Q: The starting design is a 70-residue minibinder against NirD, the small subunit of nitrite reductase from Burkholderiales. How does it sit?

Target: MSQAHHPETWTAICTLRDIVPNTGVCALVDRQQVAVFRIGRGEEVYAIANFDPNSQANVLSRGLVGSLGDRIVVASPIYKHHFDLRTGECLEAPEHSVTAYAARVYDGKVWVAASATTGAATPAGVEEELAA

Starting design: SPIELMKKLAAEQGAEQREEGGNLFLRFRSKKGETQLFILSIKALEDKKIVEQLIEDIKYFLKINGFDKN

The predicted pose of the binder on its target:
């Protein structure tokens, strides 16, 4: 069993227009609560776990999106810890980092790969998965 | 049923509900006009433990963000 199986199962959760620019939504994907954020009015999206380990609550989708240096982050609504939207790293407490999921816009829809938890923001095979 | 418990919560809070593509869409609106969308896999909502946890999470979310009904 040397191969990881199905880490890249992609789920269409909504249309891009369902997500207000610079906000997040909460999606339940294969039993995972995933916070999905749209940055700007284009097709830039990110996904991280919705669970904030610092407050022990599923709240990150309501967090405030912003920038810290070159990092695109969300500030948790509870204690204001910042999570890097590309990596899931908690900047103030790296031991409390969360999973980052691959997310992409294709054909006007937002797709998330959260079923097997990859941690990668952009897995190679997205085109192949979506072509199926 | 577990999904009916979720739909009951949404109705009690005045959320818009729709089903599309195997997902239940719940859109809550705050007193200030802000919205929050939850997109919930209907297959996952068959699991009672998942629904119970999600109901508690949504209730907490609504309370702390000013979405709860008076």
């Amino acid at each position: 069993m040397s191969q990881a199986h199905h880490p890249e199962t992609w789920t269409a959760i909504c249309t891009l227009r369902d997500i207000v620019p610079n906000t997040g939504v909460c999606a339940l994907v294969d039993r995972q609560q995933v916070a999905v954020f749209r940055i700007g009015r284009g097709e830039e999206v990110y996904a991280i776990a919705n669970f904030d380990p610092n407050s022990q609550a599923n709240v990150l989708s309501r967090g405030l999106v912003g920038s810290l240096g070159d990092r695109i982050v969300v500030a948790s609504p509870i204690y204001k810890h910042h999570f890097d939207l590309r990596t899931g790293e908690c900047l103030e407490a790296p031991e409390h980092s969360v999973t980052a999921y691959a997310a992409r816009v294709y054909d006007g829809k937002v797709w998330v790969a959260a079923s097997a938890t990859t941690g990668a923001a952009t897995p190679a095979g997205v085109e192949e998965e979506l072509a199926a | 049923s577990p999904i009916e418990l979720m739909k009951k919560l949404a109705a009690e809070q005045g959320a818009e509900q729709r089903e599309e593509g195997g997902n239940l869409f719940l859109r809550f609106r705050s007193k200030k006009g802000e919205t929050q969308l939850f997109i919930l896999s209907i297959k996952a909502l068959e699991d009672k433990k998942i629904v119970e946890q999600l109901i508690e999470d949504i209730k907490y979310f609504l309370k702390i963000n000013g979405f709860d009904k008076n």

A: Every structure and outcome here is predicted, and none comes from measurement. The binder's third strand pairs, backbone to backbone, with target Cys26 and Leu28. Its third helix lies against target Gln33, Asn58 and their neighbors. Binder Arg18, Glu34 and Asp47 form salt bridges with target Asp18, Arg62 and Arg31, respectively. This design is the first incumbent, the best so far, on which each mutant is built and against which it is judged.

Q: Does Gln36→Tyr + Ile39→Phe make the binder less effective?

A: Yes, far less, by prediction. Binder Gln36 hydrogen-bonds to the backbone of target Gly24, and Ile39 nestles among target Ile13, Cys14, Val25 and Ala27. The mutant cannot be placed reliably. Aromatic rings may crowd the paired strands, though neither substitution is isolated.

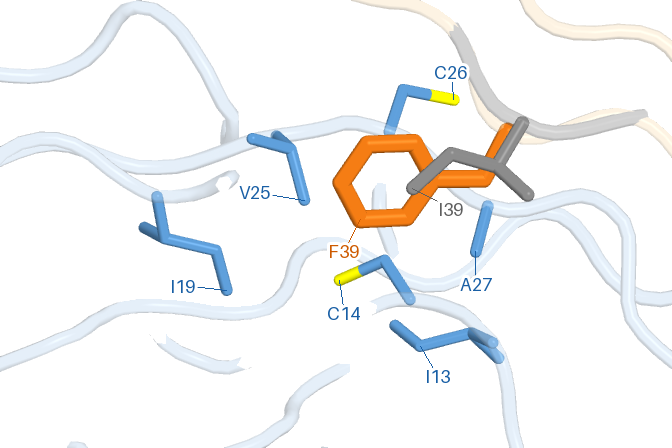
Ile39→Phe overlaid on the incumbent's pose near target Ile13, Cys14, Val25 and Ala27, with the old side chain gray, the new one orange and target residues blue. The close-ups each come from a single predicted structure, whose polar contacts are dashed; the discussion ignores those that don't recur across predictions.

Q: Does Ser41→Gln bring stronger binding than the incumbent's?

A: Yes, stronger binding is predicted. Binder residue 41 keeps its backbone pairing with target Leu28 and adds a hydrogen bond to the backbone of target Asp30, plausibly because glutamine reaches farther than serine. Gln41 is carried forward.

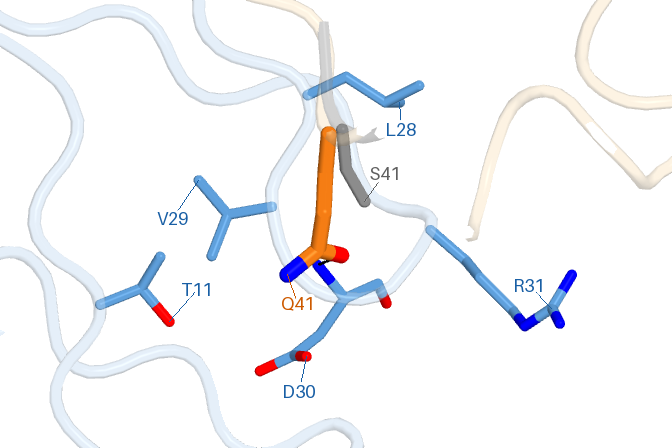
Ser41→Gln beside target Thr11, Leu28, Val29 and Asp30.

Q: Is Asp47→Glu better, worse or a tie?

A: Far worse, as modelled. Asp47, in a binder loop, forms a salt bridge with target Arg31. Glutamate keeps the charge, yet the mutant has no dependable pose, suggesting that side-chain length matters here.

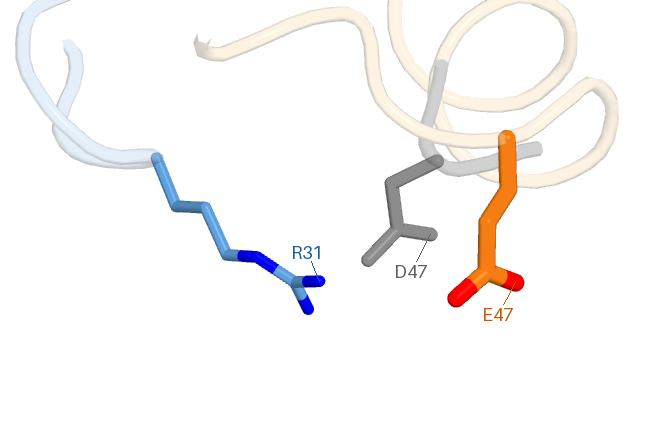
Asp47→Glu beside target Arg31.

Q: Does Leu37→Ile + Lys43→Arg improve or worsen binding?

A: It worsens predicted binding greatly. Binder Leu37 rests against target Asp18 and Val25, while Lys43 has no lasting contact. The mutant's placement is uncertain. Isoleucine branches nearer the backbone and may fit poorly, but Arg43 could also contribute.

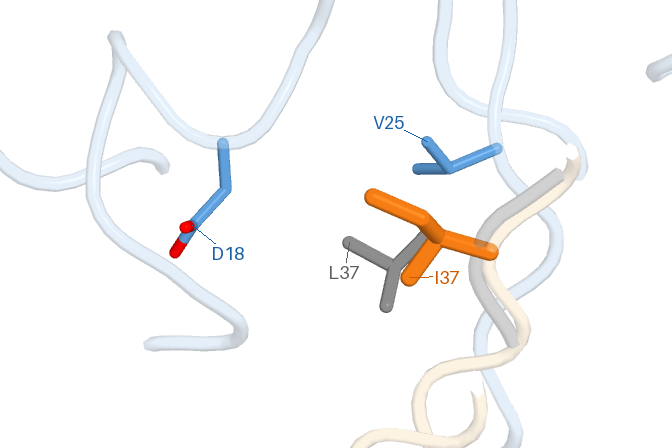
Leu37→Ile beside target Asp18 and Val25.

Q: Does Leu40→Glu + Lys43→Glu leave the binder less effective?

A: Yes, it is expected to be much less effective, and no trustworthy pose emerges. Binder Leu40 covers target Leu28, so the cost may come from putting a charge against a hydrophobic side chain. The added acids might also repel target Asp30.

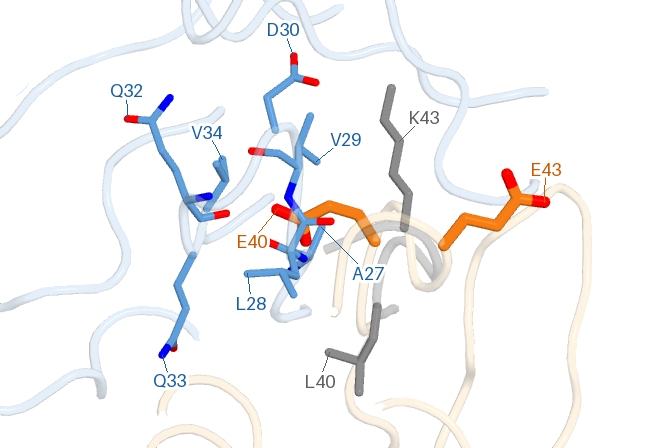
Leu40→Glu + Lys43→Glu overlaid on the incumbent's pose near target Leu28, Asp30 and Gln33.

Q: Does Ala44→Asp + Asn65→Leu strengthen binding?

A: Yes, computed binding is stronger. Binder Ala44 touches only target Leu28, whereas Asp44 also meets target Asp30 and Arg31 and hydrogen-bonds to their backbone. Binder Leu65 gives up asparagine's hydrogen bond to target Arg62 but lies against target Val59, Arg62 and Pro77. Carboxylates suit backbone amides and leucine suits nonpolar surfaces, so either could help. Both are kept.

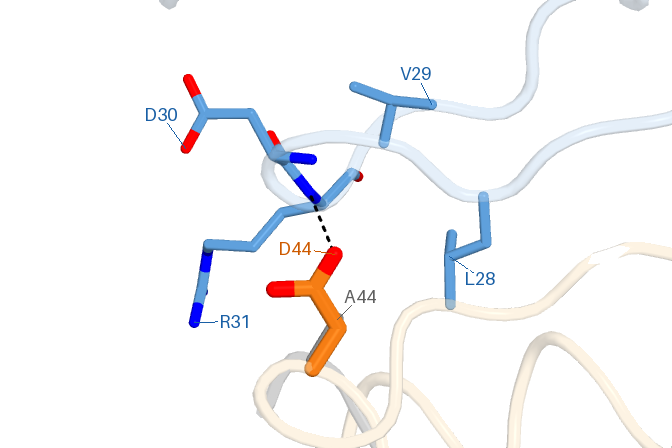
Ala44→Asp beside target Leu28, Asp30 and Arg31.

Q: How would you tag Gln41→Trp + Leu54→Tyr: better, worse or tie?

A: Worse, by a large predicted margin. In the incumbent, Gln41 lies against target Thr11 and Val29 while bonding to the Asp30 backbone, and binder Leu54 meets target Gln33. The mutant has no convincing placement, perhaps because the rings are too bulky or glutamine's bond is lost.

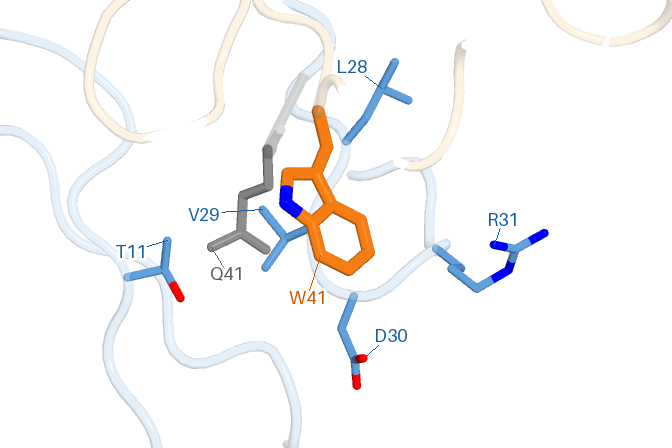
Gln41→Trp beside target Thr11, Val29 and Asp30.

Q: Can you tell me whether Phe25→Ala + Asp57→Thr improves or worsens binding?

A: Neither; it looks neutral in the prediction. Binder Ala25 loses phenylalanine's contact with target Cys14. Binder Thr57 still hydrogen-bonds to target Gln33 but only rests against Asn58. Contacts elsewhere come and go, possibly balancing out, and the incumbent stays.

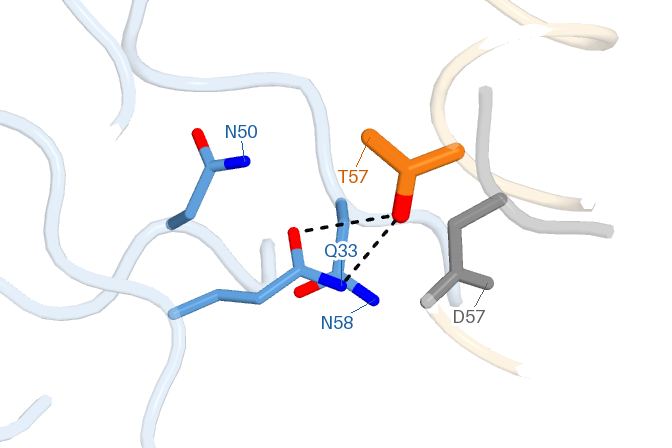
Asp57→Thr beside target Gln33, Asn50 and Asn58.

Q: Does Leu37→Ile + Asp44→Ala render the binder less effective?

A: Yes, much less in the model. Binder Ile37 only grazes the target, without leucine's backbone pairing to target Cys26. Binder Ala44 keeps touching target Leu28 but loses the bonds to the Asp30 and Arg31 backbone. Either loss could matter.

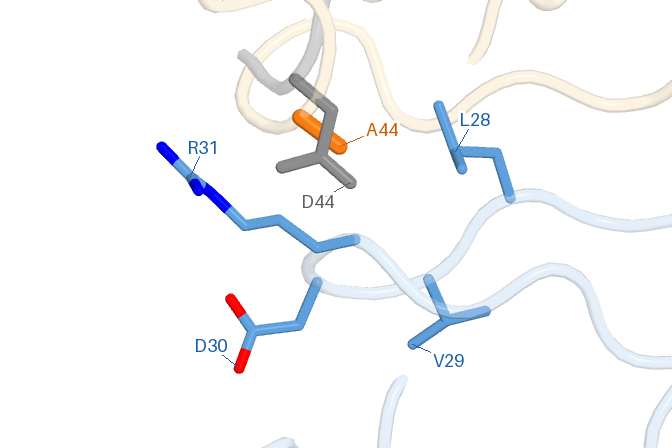
Asp44→Ala beside target Leu28, Asp30 and Arg31.

Q: Does Leu37→Tyr + Asp47→Tyr bind more strongly than the incumbent?

A: No, predicted binding weakens. Binder Tyr37 preserves the contacts with target Val25 and Cys26. Binder Tyr47 trades the salt bridge for packing against target Arg31, Val126 and Glu127. The missing charge pair may be responsible, although hydrogen bonds to target Ser61 and Arg62 also disappear.

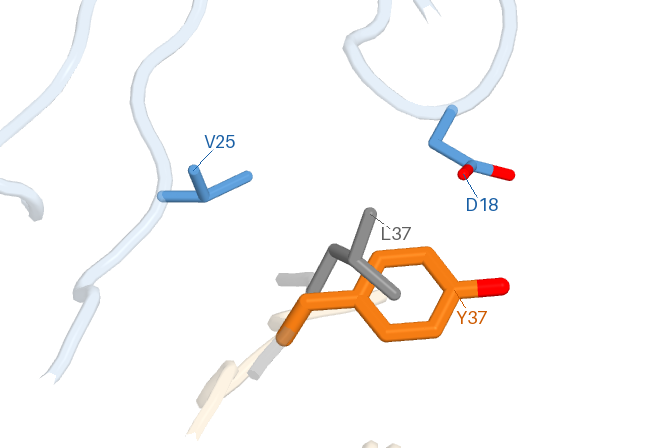
Leu37→Tyr beside target Asp18 and Val25.

Q: Better, worse or tie for Arg18→Phe + Ile50→Leu?

A: Worse, as computed. Binder Phe18 cannot form arginine's salt bridge with target Asp18 and finds no steady partner. Binder Leu50 meets target Leu28 and Arg31 as isoleucine does. The lost bridge seems the likelier cause, though it is not isolated.

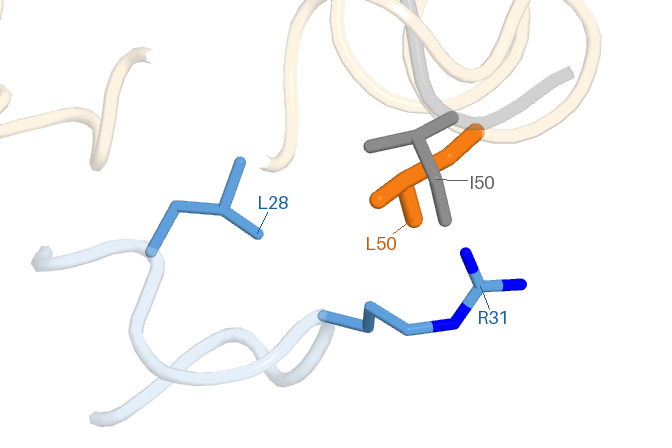
Ile50→Leu beside target Leu28 and Arg31.

Q: Does Lys43→His + Asp44→Lys help or harm binding?

A: It harms predicted binding severely. Binder residue 43 loses just a glancing contact with target Asp30. Binder Lys44 gains a salt bridge to that aspartate but gives up the bonds to the target's Asp30 and Arg31 backbone, which may be worth more than complementary charge.

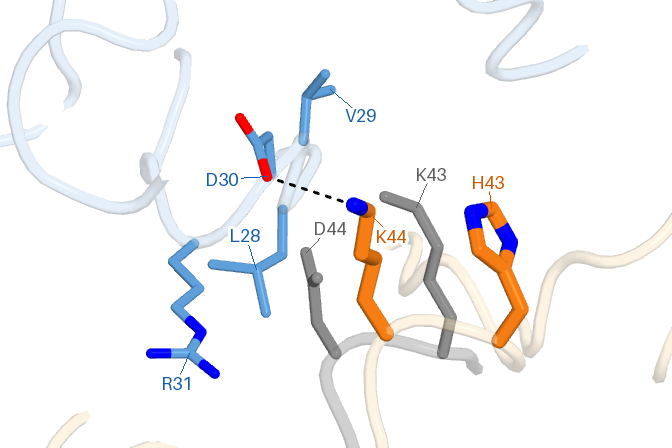
Lys43→His + Asp44→Lys beside target Leu28, Asp30 and Arg31.

Q: Is the binder less effective with Leu37→Phe alone?

A: Yes, far less, by prediction. Binder Leu37 sits against target Val25 and pairs with Cys26, whereas the mutant cannot be positioned with confidence. Leucine's shape may fit best, but bulk alone is an incomplete explanation, since tyrosine retains those contacts.

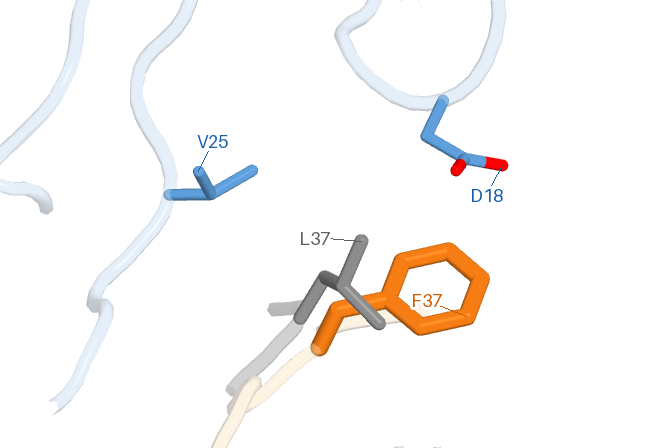
Leu37→Phe beside target Asp18 and Val25.

Q: Does Ile50→Val + Tyr60→Val bring about stronger binding?

A: Yes, stronger binding is expected. Binder Val50 keeps target Arg31 but loses Leu28, and binder Val60 loses tyrosine's contact with target Ala57. Those losses do not explain the gain. The binder may settle differently, since its Gln36 now leans on target Arg62 and its Ile64 on target Ile78. Both valines join the incumbent.

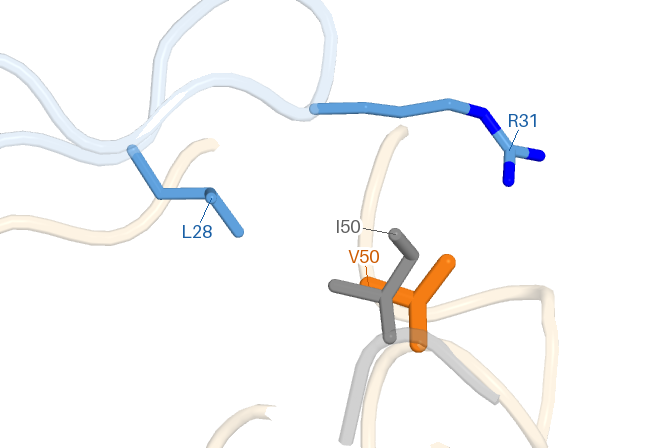
Ile50→Val beside target Leu28 and Arg31.

Q: Which tag fits Phe38→Lys + Glu46→Lys: better, worse or tie?

A: Far worse in the prediction. Binder Lys38 only brushes target Cys26, against which phenylalanine packs, and binder residue 46 has no stable contact in either form. Elsewhere, contacts grow around target Cys14 and Asp18, while hydrogen bonds to target Ser61 and Arg62 vanish.

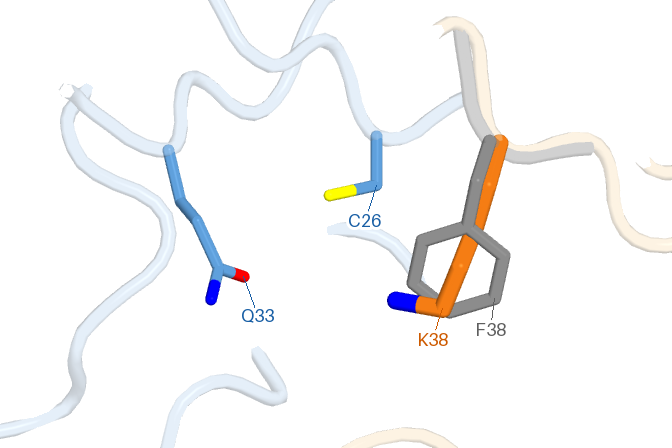
Phe38→Lys beside target Cys26 and Gln33.

Q: Does Phe38→Lys by itself improve or worsen binding?

A: Neither; modelled binding is about the same, so the incumbent stays. Lysine lies against target Cys26, presumably using its hydrocarbon stem in place of the ring. This implicates Glu46→Lys in the previous drop, at least alongside Lys38, though no direct contact explains why.

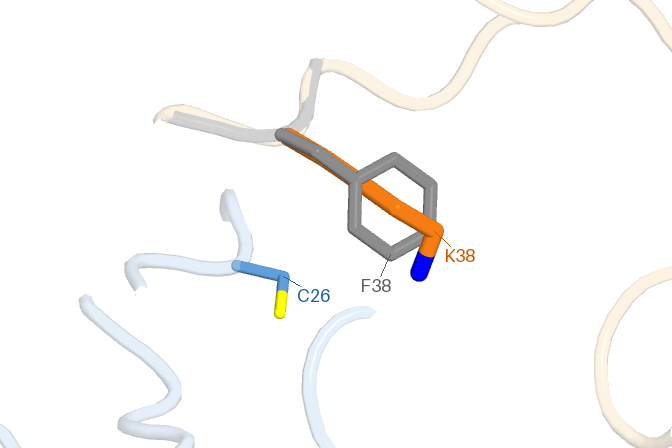
Phe38→Lys beside target Cys26.

Q: Does Glu46→Gln + Asp57→Ala make the binder less effective?

A: Yes, the computed loss is large, and the pose is unresolved. Alanine cannot reproduce binder Asp57's hydrogen bonds to target Gln33 and Asn58. Removing the charge from binder Glu46 may also matter, despite its lack of a steady partner.

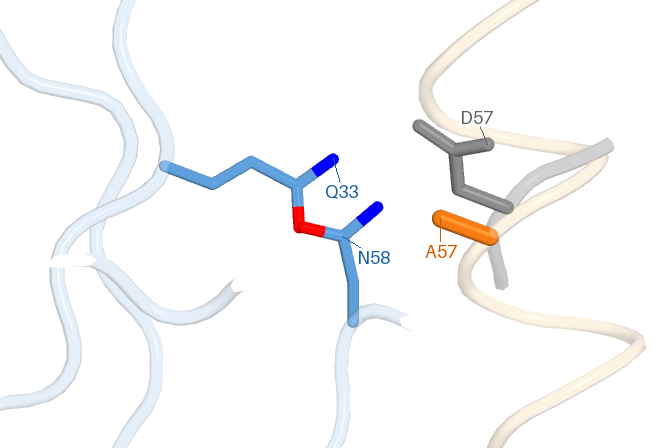
Asp57→Ala beside target Gln33 and Asn58.

Q: Does Arg18→Met + Leu37→Phe give stronger binding than the incumbent's?

A: No, predicted binding weakens sharply, leaving no reliable pose. Methionine cannot keep the salt bridge to target Asp18, and the leucine against target Val25 is replaced again. Leu37→Phe alone is very damaging in an earlier incumbent, so it may suffice here.

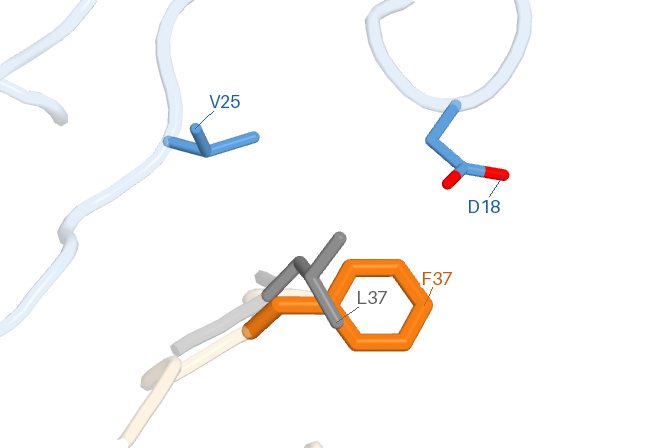
Leu37→Phe beside target Asp18 and Val25.

Q: Which design is best overall?

A: The one carrying Ser41→Gln + Ala44→Asp + Ile50→Val + Tyr60→Val + Asn65→Leu. It is predicted to bind far better than the start, with a confidently modelled interface.

Final design: SPIELMKKLAAEQGAEQREEGGNLFLRFRSKKGETQLFILQIKDLEDKKVVEQLIEDIKVFLKILGFDKN

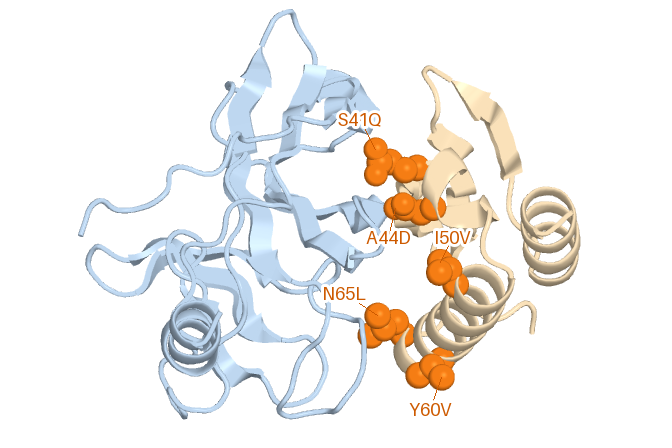
The whole final complex, with the target pale blue, the binder pale orange and side chains that differ from the start as orange spheres.

Q: What does this target want from a binder?

A: The predictions favor a strand paired with target Cys26 and Leu28, carrying aliphatic side chains at binder Leu37, Ile39 and Leu40. They favor binder Gln41 and Asp44 for hydrogen bonds to the target backbone around Asp30 and Arg31, a short acid at binder 47 for target Arg31, and probably binder Arg18 for target Asp18. Along the binder's third helix, they lean toward a hydrogen-bonding residue at 57, valines at 50 and 60, and leucine at 65, all on the evidence of paired substitutions.

Binder position 38 tolerates lysine. The predictions argue against Phe37 and Glu47 in the binder and, less directly, against isoleucine at 37, aromatic rings at 39 or 41, an acid at 40, lysine at 44 and loss of the acid at 46.